Designing a minibinder against UPF0201 protein TCELL_0077

The target is UPF0201 protein TCELL_0077 from Desulfurococcaceae, or possibly one domain of it. Its site centres on an exposed strand, Asp30 to Glu35, and a neighbouring strand carrying Arg44 to Val46.

Target sequence: MPRVTVEAEVRPTESVEKVKRAVQNFFAGDLLVLEVREGWFIVRGVSDSIESLRALRDRARAEGIEPALRSYLVKNRRGNTTSLMLHKQAAYVGRISLIDTPKESPLGPITITIEGDDLDQSIDYLTSS

Starting 63-residue binder: MKRYRAIARREGDSVRLRVIDLDDPSRTMNVELDGNPSLEEIGRRLRREAIGDPDAEIEIVEE

Folding the sequences together gives this model.
């Protein structure tokens, strides 16, 4: 069974609720808010089901980017783990914008990590037509 | 085995938790969970999502 972890920073100038909504556009699961320091938070969620990312799959299909998403996930693969970073503002409006470095998202990315014994099946799920 | 105390305060649609490491009480973390989870759910989520240790022993105290 895959483990899906989602994480996003909430900078002092941001709304926790808006960051949660950006994450929830792509992740179906309970979220917690961890205070890193006064006024600075992390939104984190964990799921044991790749179906927690169904909205990501559906959006990738709608945008027609399945081959690009597959290549991205394969490139980031290390052992039984892969990850993706989403531009946070694009995610807030429900669009996929894959980034390679955290700086490409001015207030930090949404990071999704997928880990499991059969990672190929998880990648296939997310990139299927 | 790591031991923690989580002091819970229910705030309507959320629960705020102050999590204290009993082996180093100067180390605390503040966590907020949406909704009105049971004590069992709070413990499970803290171990997995905040502490990162599935074997952590957590004493939950409600304010």
């Amino acid at each position: 069974m895959p483990r899906v972890t989602v994480e996003a920073e909430v900078r002092p100038t941001e709304s926790v609720e808006k960051v949660k909504r950006a994450v929830q556009n792509f992740f179906a699961g309970d979220l917690l808010v961890l205070e890193v320091r006064e006024g600075w938070f992390i939104v984190r969620g964990v799921s044991d089901s790749i179906e927690s990312l169904r909205a990501l799959r559906d959006r990738a299909r709608a945008e027609g980017i399945e081959p690009a998403l597959r290549s991205y996930l394969v490139k980031n693969r290390r052992g039984n783990t892969t990850s993706l970073m989403l531009h946070k503002q694009a995610a807030y409006v429900g669009r996929i914008s894959l980034i390679d470095t955290p700086k490409e998202s001015p207030l930090g990315p949404i990071t999704i990590t997928i880990e499991g014994d059969d990672l190929d099946q998880s990648i296939d799920y997310l990139t299927s037509s | 085995m790591k031991r923690y105390r989580a002091i819970a305060r229910r705030e309507g649609d959320s629960v705020r938790l102050r999590v204290i490491d009993l082996d180093d009480p100067s180390r605390t973390m503040n966590v907020e969970l949406d909704g009105n989870p049971s004590l069992e759910e709070i413990g499970r989520r803290l171990r997995r999502e905040a502490i990162g240790d599935p074997d952590a022993e957590i004493e939950i105290v409600e304010e």

Nothing here is measured; all structures and outcomes are predicted. Each mutant is made from, and compared with, the best design so far. Residues are the binder's unless marked as the target's.

1. Problem: What do Arg45Ile and Glu49Asp do in the binder's helix? Solution: They give a far poorer predicted binder, with no reliable placement. Arg45 originally hydrogen-bonds to the backbone of target Leu31, while Glu49 rests on target Leu32 and Val46. Isoleucine cannot make that side-chain bond, and the shorter aspartate may not reach as well.

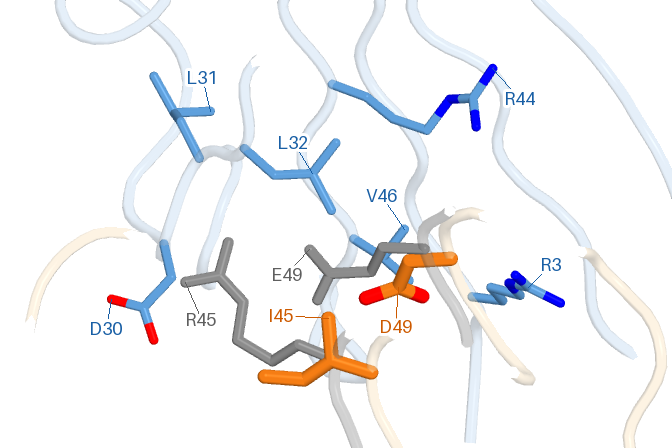
Arg45Ile and Glu49Asp near target Leu31, Leu32 and Val46, with old side chains gray, new ones orange and target residues blue. In every panel, a dashed line is a polar contact in that particular model; the text counts only contacts that most of the models share.

2. Problem: How does Met29Tyr, in the third strand, fare with Arg48Lys in the helix? Solution: Predicted binding is much poorer, and the pose is uncertain. In the parent, Met29 touches target Leu34, and Arg48 lies on target Val46 while forming a salt bridge with target Asp48. Lysine keeps the charge, so shape may matter at either position.

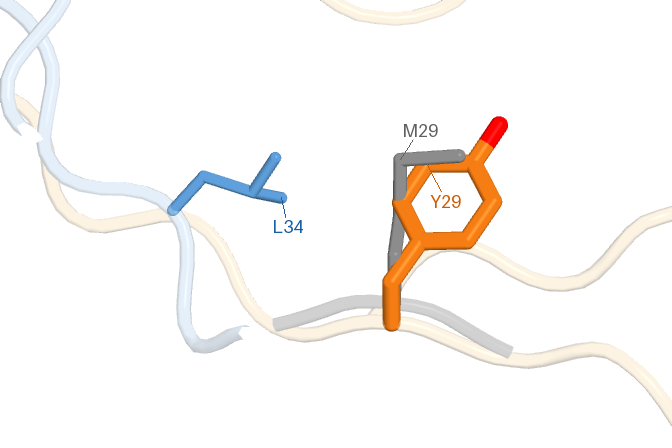
Met29Tyr beside target Leu34, laid onto the earlier pose.

3. Problem: What follows from Asn30Leu and Glu32Thr in the third strand? Solution: This is a better predicted binder, and both changes stay. The backbone hydrogen bonds to target Glu35 and Val33 persist, while Leu30 lies against target Glu35 in place of asparagine's side-chain bond. Threonine favors strands and removes a negative charge near an acidic stretch, so either change could help.

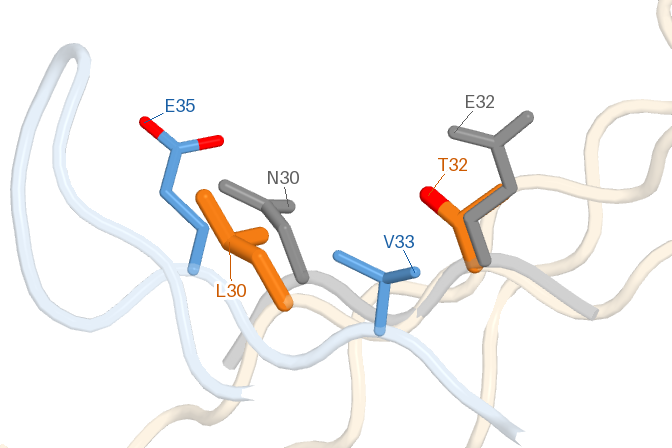
Asn30Leu and Glu32Thr opposite target Glu35 and Val33.

4. Problem: What about Leu30Tyr with Leu33Glu, on the same strand? Solution: The mutant is a far poorer predicted binder and has no dependable pose. Leu30 pairs with target Glu35 in the parent, and Leu33 meets target Leu32. A charge against that nonpolar side chain is plausibly costly, though the bulky tyrosine may contribute.

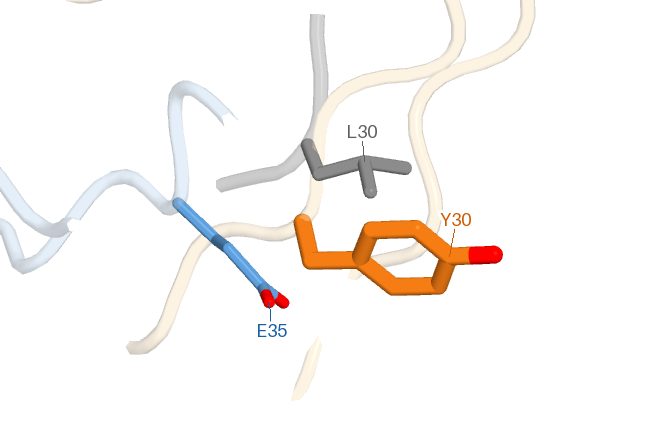
Leu30Tyr next to target Glu35.

5. Problem: How do Asp34Pro in the strand and Glu40Thr in the helix compare? Solution: They make a much poorer predicted binder, which cannot be placed with confidence. Proline removes Asp34's salt bridge to target Lys20 and may distort the strand. Glu40 has no lasting target contact to lose.

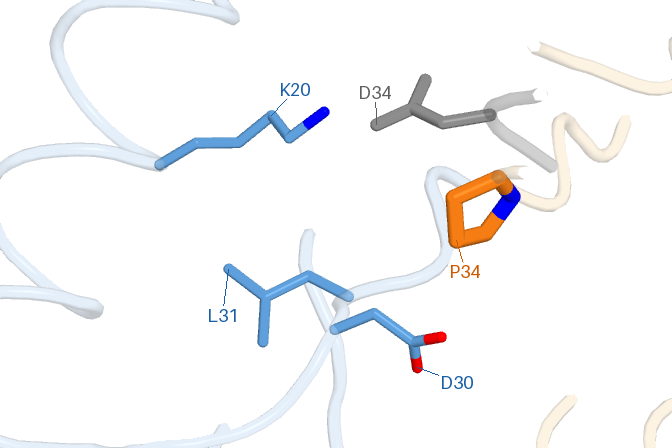
Asp34Pro near target Lys20, Asp30 and Leu31.

6. Problem: What is the effect of Leu30Pro with Arg48Gln? Solution: Predicted binding is again far poorer, with no trustworthy pose. Proline lacks the backbone NH used in strand pairing, which probably disrupts the link to target Glu35. Neutral glutamine also cannot keep the salt bridge to target Asp48.

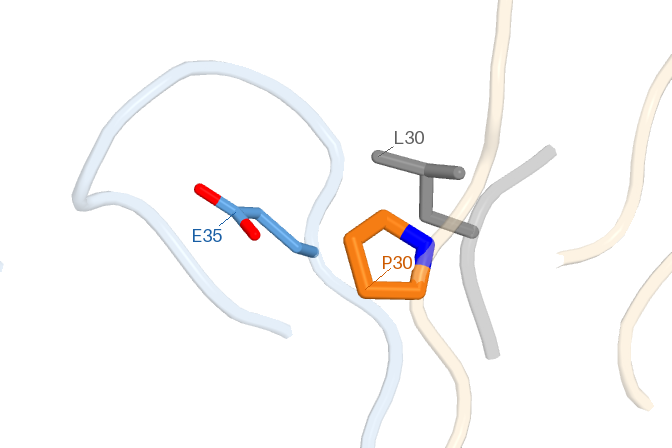
Leu30Pro next to target Glu35.

7. Problem: What comes of Val31Ala in the strand and Glu49Leu in the helix? Solution: A better predicted binder results, and both changes carry forward. Leu49 keeps glutamate's contacts with target Leu32, Val46 and the Arg44 backbone, and spreads onto target Asp30, Leu31 and Gly45. Leucine seems to suit this largely nonpolar patch. Ala31 retains target Leu32 but loses target Leu34, perhaps making room. Arg45 trades its hydrogen bond for a salt bridge with target Asp30.

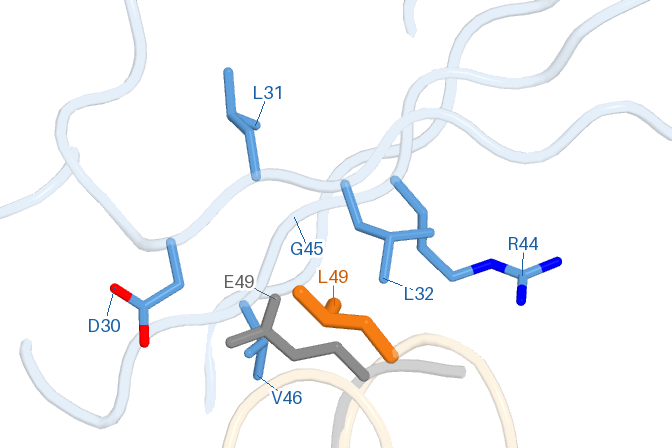
Glu49Leu among target Asp30, Leu31, Leu32, Arg44, Gly45 and Val46.

8. Problem: What happens with Thr28Val and Asp34Gln, at opposite ends of the strand? Solution: The mutant is a better predicted binder and becomes the best design so far. The pairing slides by two residues: Val28, where threonine had no stable contact, takes over from Leu30 opposite target Glu35 and touches target Phe41. Gln34 gives up the salt bridge to target Lys20, meeting target Gly29 and hydrogen-bonding to target Asp30 through the backbone. Arg27 and Met29 now reach target Leu34. The longer contact along the strand may explain the gain.

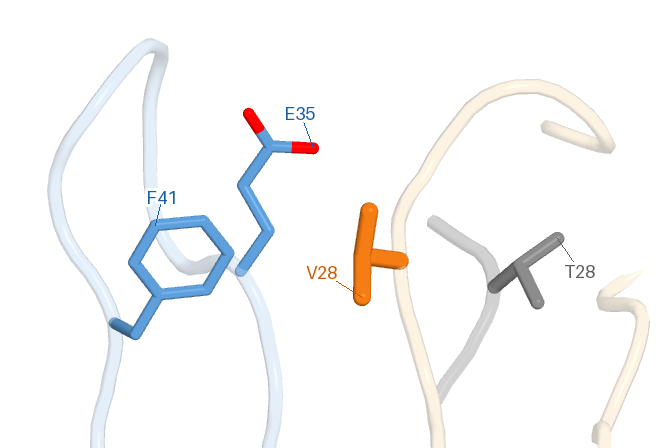
Thr28Val by target Glu35 and Phe41, with the old binder laid onto the new pose.

9. Problem: How does the strand take Leu30Phe and Leu33Ile? Solution: The result is a far poorer predicted binder with an unresolved pose. In the parent, Leu30 now pairs with target Val33, and Leu33 rests on target Asp30. Both replacements remain nonpolar, suggesting that ring bulk or branching near the backbone fits badly.

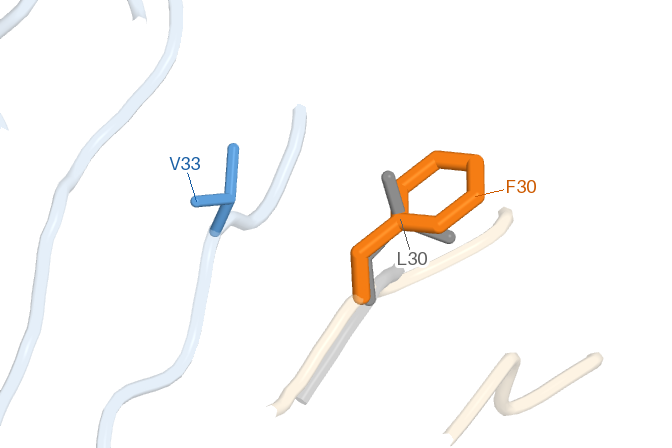
Leu30Phe opposite target Val33, laid onto the earlier pose.

10. Problem: What do Thr32Arg and Leu49Lys do? Solution: Predicted binding becomes much poorer, and no convincing pose emerges. Thr32 pairs with the backbone of target Leu31 in the parent, while Leu49 covers target Leu32 and Val46. Lysine would bring a charge to that patch, near target Arg3, which may be unfavorable.

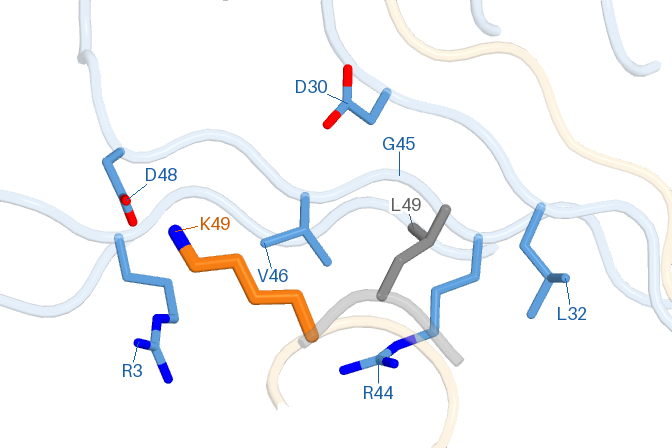
Leu49Lys near target Arg3, Leu32 and Val46, laid onto the earlier pose.

11. Problem: How does Gln34Ser fare with Arg48His? Solution: It is a poorer predicted binder. Ser34 keeps the backbone hydrogen bond to target Asp30 but loses target Gly29. His48 only grazes target Val46 and Asp48, and the salt bridge is gone. Both replacements seem too short to do their predecessors' work.

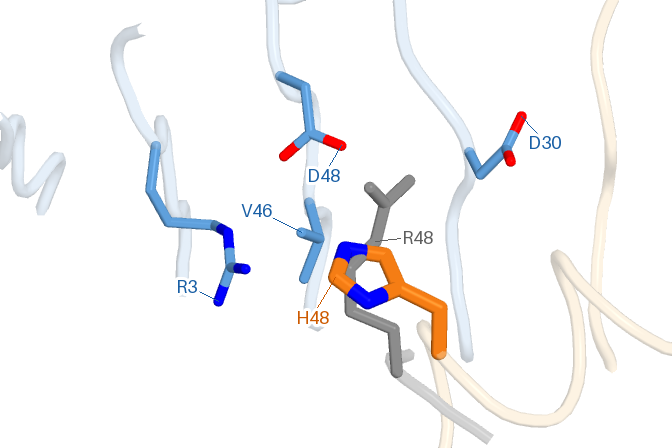
Arg48His near target Arg3, Val46 and Asp48.

12. Problem: What follows from Arg27Ser, in the loop before the strand, and Gln34Val? Solution: This mutant is a far poorer predicted binder. Ser27 loses arginine's contacts with target Leu34 and Glu35, and Val34 leaves target Gly29 and Asp30, just brushing target Lys20 and Leu31. The strand slips back, with Leu30 replacing Val28 opposite target Glu35, suggesting that its ends help hold the newer alignment.

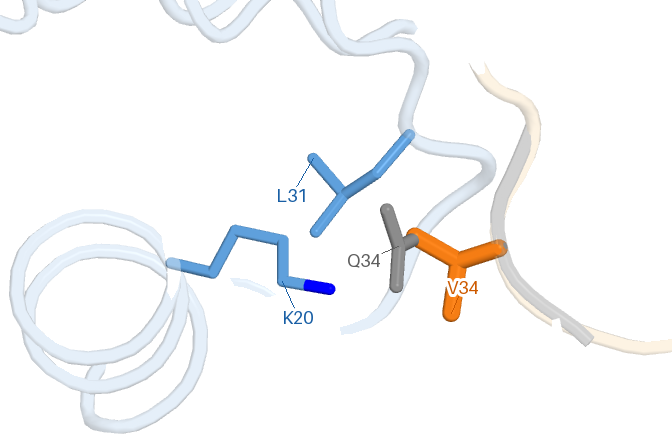
Gln34Val near target Lys20 and Leu31, with the old binder laid onto the new pose.

13. Problem: What about Ala31Ile with Arg48Leu? Solution: The pair gives a much poorer predicted binder. Ile31 sits more firmly on target Leu32 than alanine does, but Leu48 loses both target Val46 and Asp48, and Val28's backbone bonds to target Glu35 disappear. The extra nonpolar contact apparently cannot offset these losses.

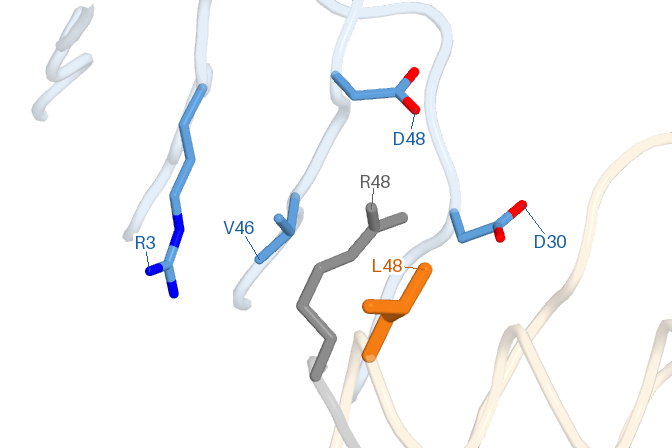
Arg48Leu near target Arg3, Val46 and Asp48.

14. Problem: What do Ala50Leu and Asp53Ala do in the loop after the helix? Solution: They yield a better predicted binder, and both are kept. Leu50 has less contact with target Leu32 than alanine had, position 53 stays without a steady partner, and Ala31 regains target Leu32. These contacts do not clearly explain the gain.

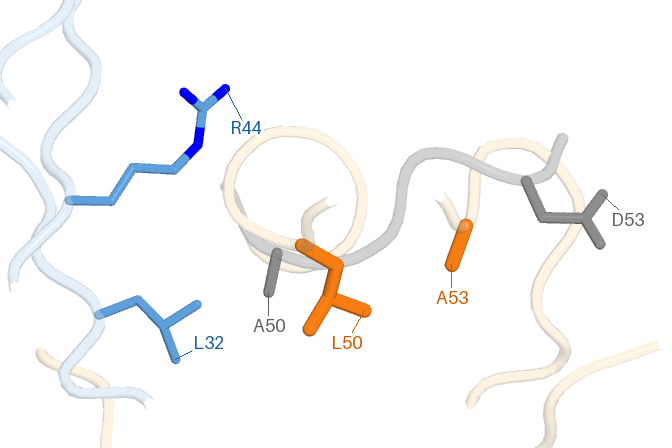
Ala50Leu and Asp53Ala, with target Leu32 and Arg44.

15. Problem: How do Arg45Lys and Leu49Asp compare? Solution: Predicted binding is far poorer. Lys45 preserves the salt bridge to target Asp30. Asp49 forms one with target Arg3 but, of leucine's patch, keeps only target Val46. Leu50 moves onto target Leu32 and Val46, while Arg48 loses its contacts. The new charge pair seems a poor exchange for leucine's coverage.

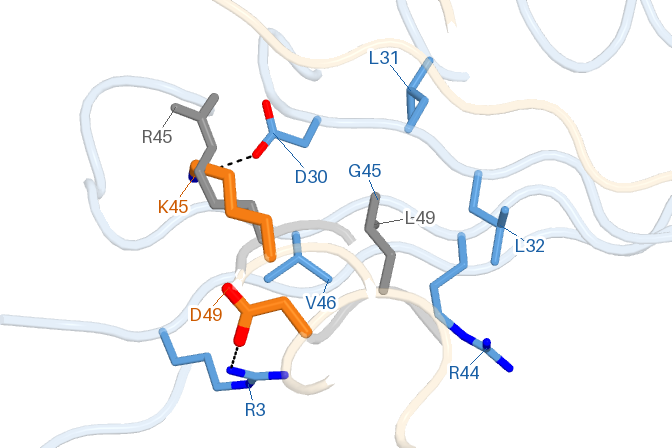
Arg45Lys and Leu49Asp near target Arg3, Asp30, Leu32 and Val46.

16. Problem: What is the effect of Arg45Thr with Leu49Phe? Solution: A much poorer predicted binder results, its placement uncertain. Threonine cannot form Arg45's salt bridge to target Asp30, and phenylalanine's rigid ring may not fit leucine's place between target Leu32 and Val46. Either could be responsible.

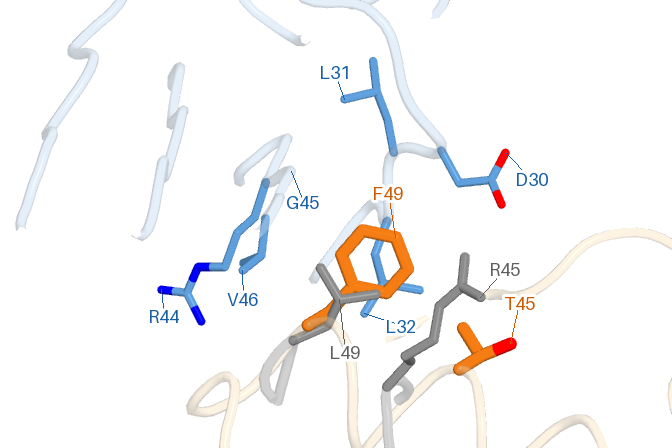
Arg45Thr and Leu49Phe near target Asp30, Leu32 and Val46.

17. Problem: What happens with Leu49Glu and Leu50Val? Solution: The mutant is a far poorer predicted binder and lacks a reliable pose. Leu50 has little target contact to lose, whereas glutamate returns a charge to the patch around target Leu32 and Val46. The starting design accommodates Glu49, but leucine appears to fit better.

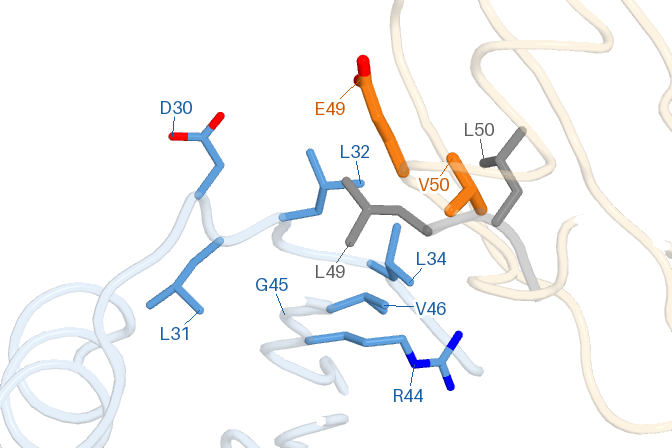
Leu49Glu and Leu50Val near target Leu32, Arg44 and Val46.

The best design overall is mutant 14, a far better predicted binder than the start, with a confidently modelled interface. It carries Thr28Val, Asn30Leu, Val31Ala, Glu32Thr, Asp34Gln, Glu49Leu, Ala50Leu and Asp53Ala.

Final sequence: MKRYRAIARREGDSVRLRVIDLDDPSRVMLATLQGNPSLEEIGRRLRRLLIGAPDAEIEIVEE

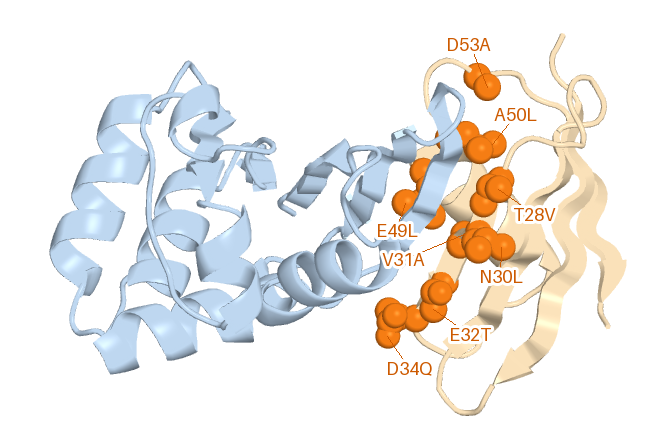
The final complex, with the target pale blue, the binder pale orange and side chains that differ from the start as orange spheres.

The predictions favor a binder that pairs with the target's exposed strand, with Val28, Leu30 and Thr32 bonding to the backbones of target Glu35, Val33 and Leu31. Long side chains, Arg27 and Gln34, hold the ends, while nonpolar Met29, Ala31 and Leu33 lie against target Leu34, Leu32 and Asp30. On the helix, they favor leucine at 49 to cover target Leu32 and Val46, flanked by arginines at 45 and 48 that reach target Asp30 and Asp48. They disfavor proline or aromatic rings in the pairing strand, a charge at 33 or 49, and replacing Arg48. Because the changes come in pairs, each single-position preference remains an inference.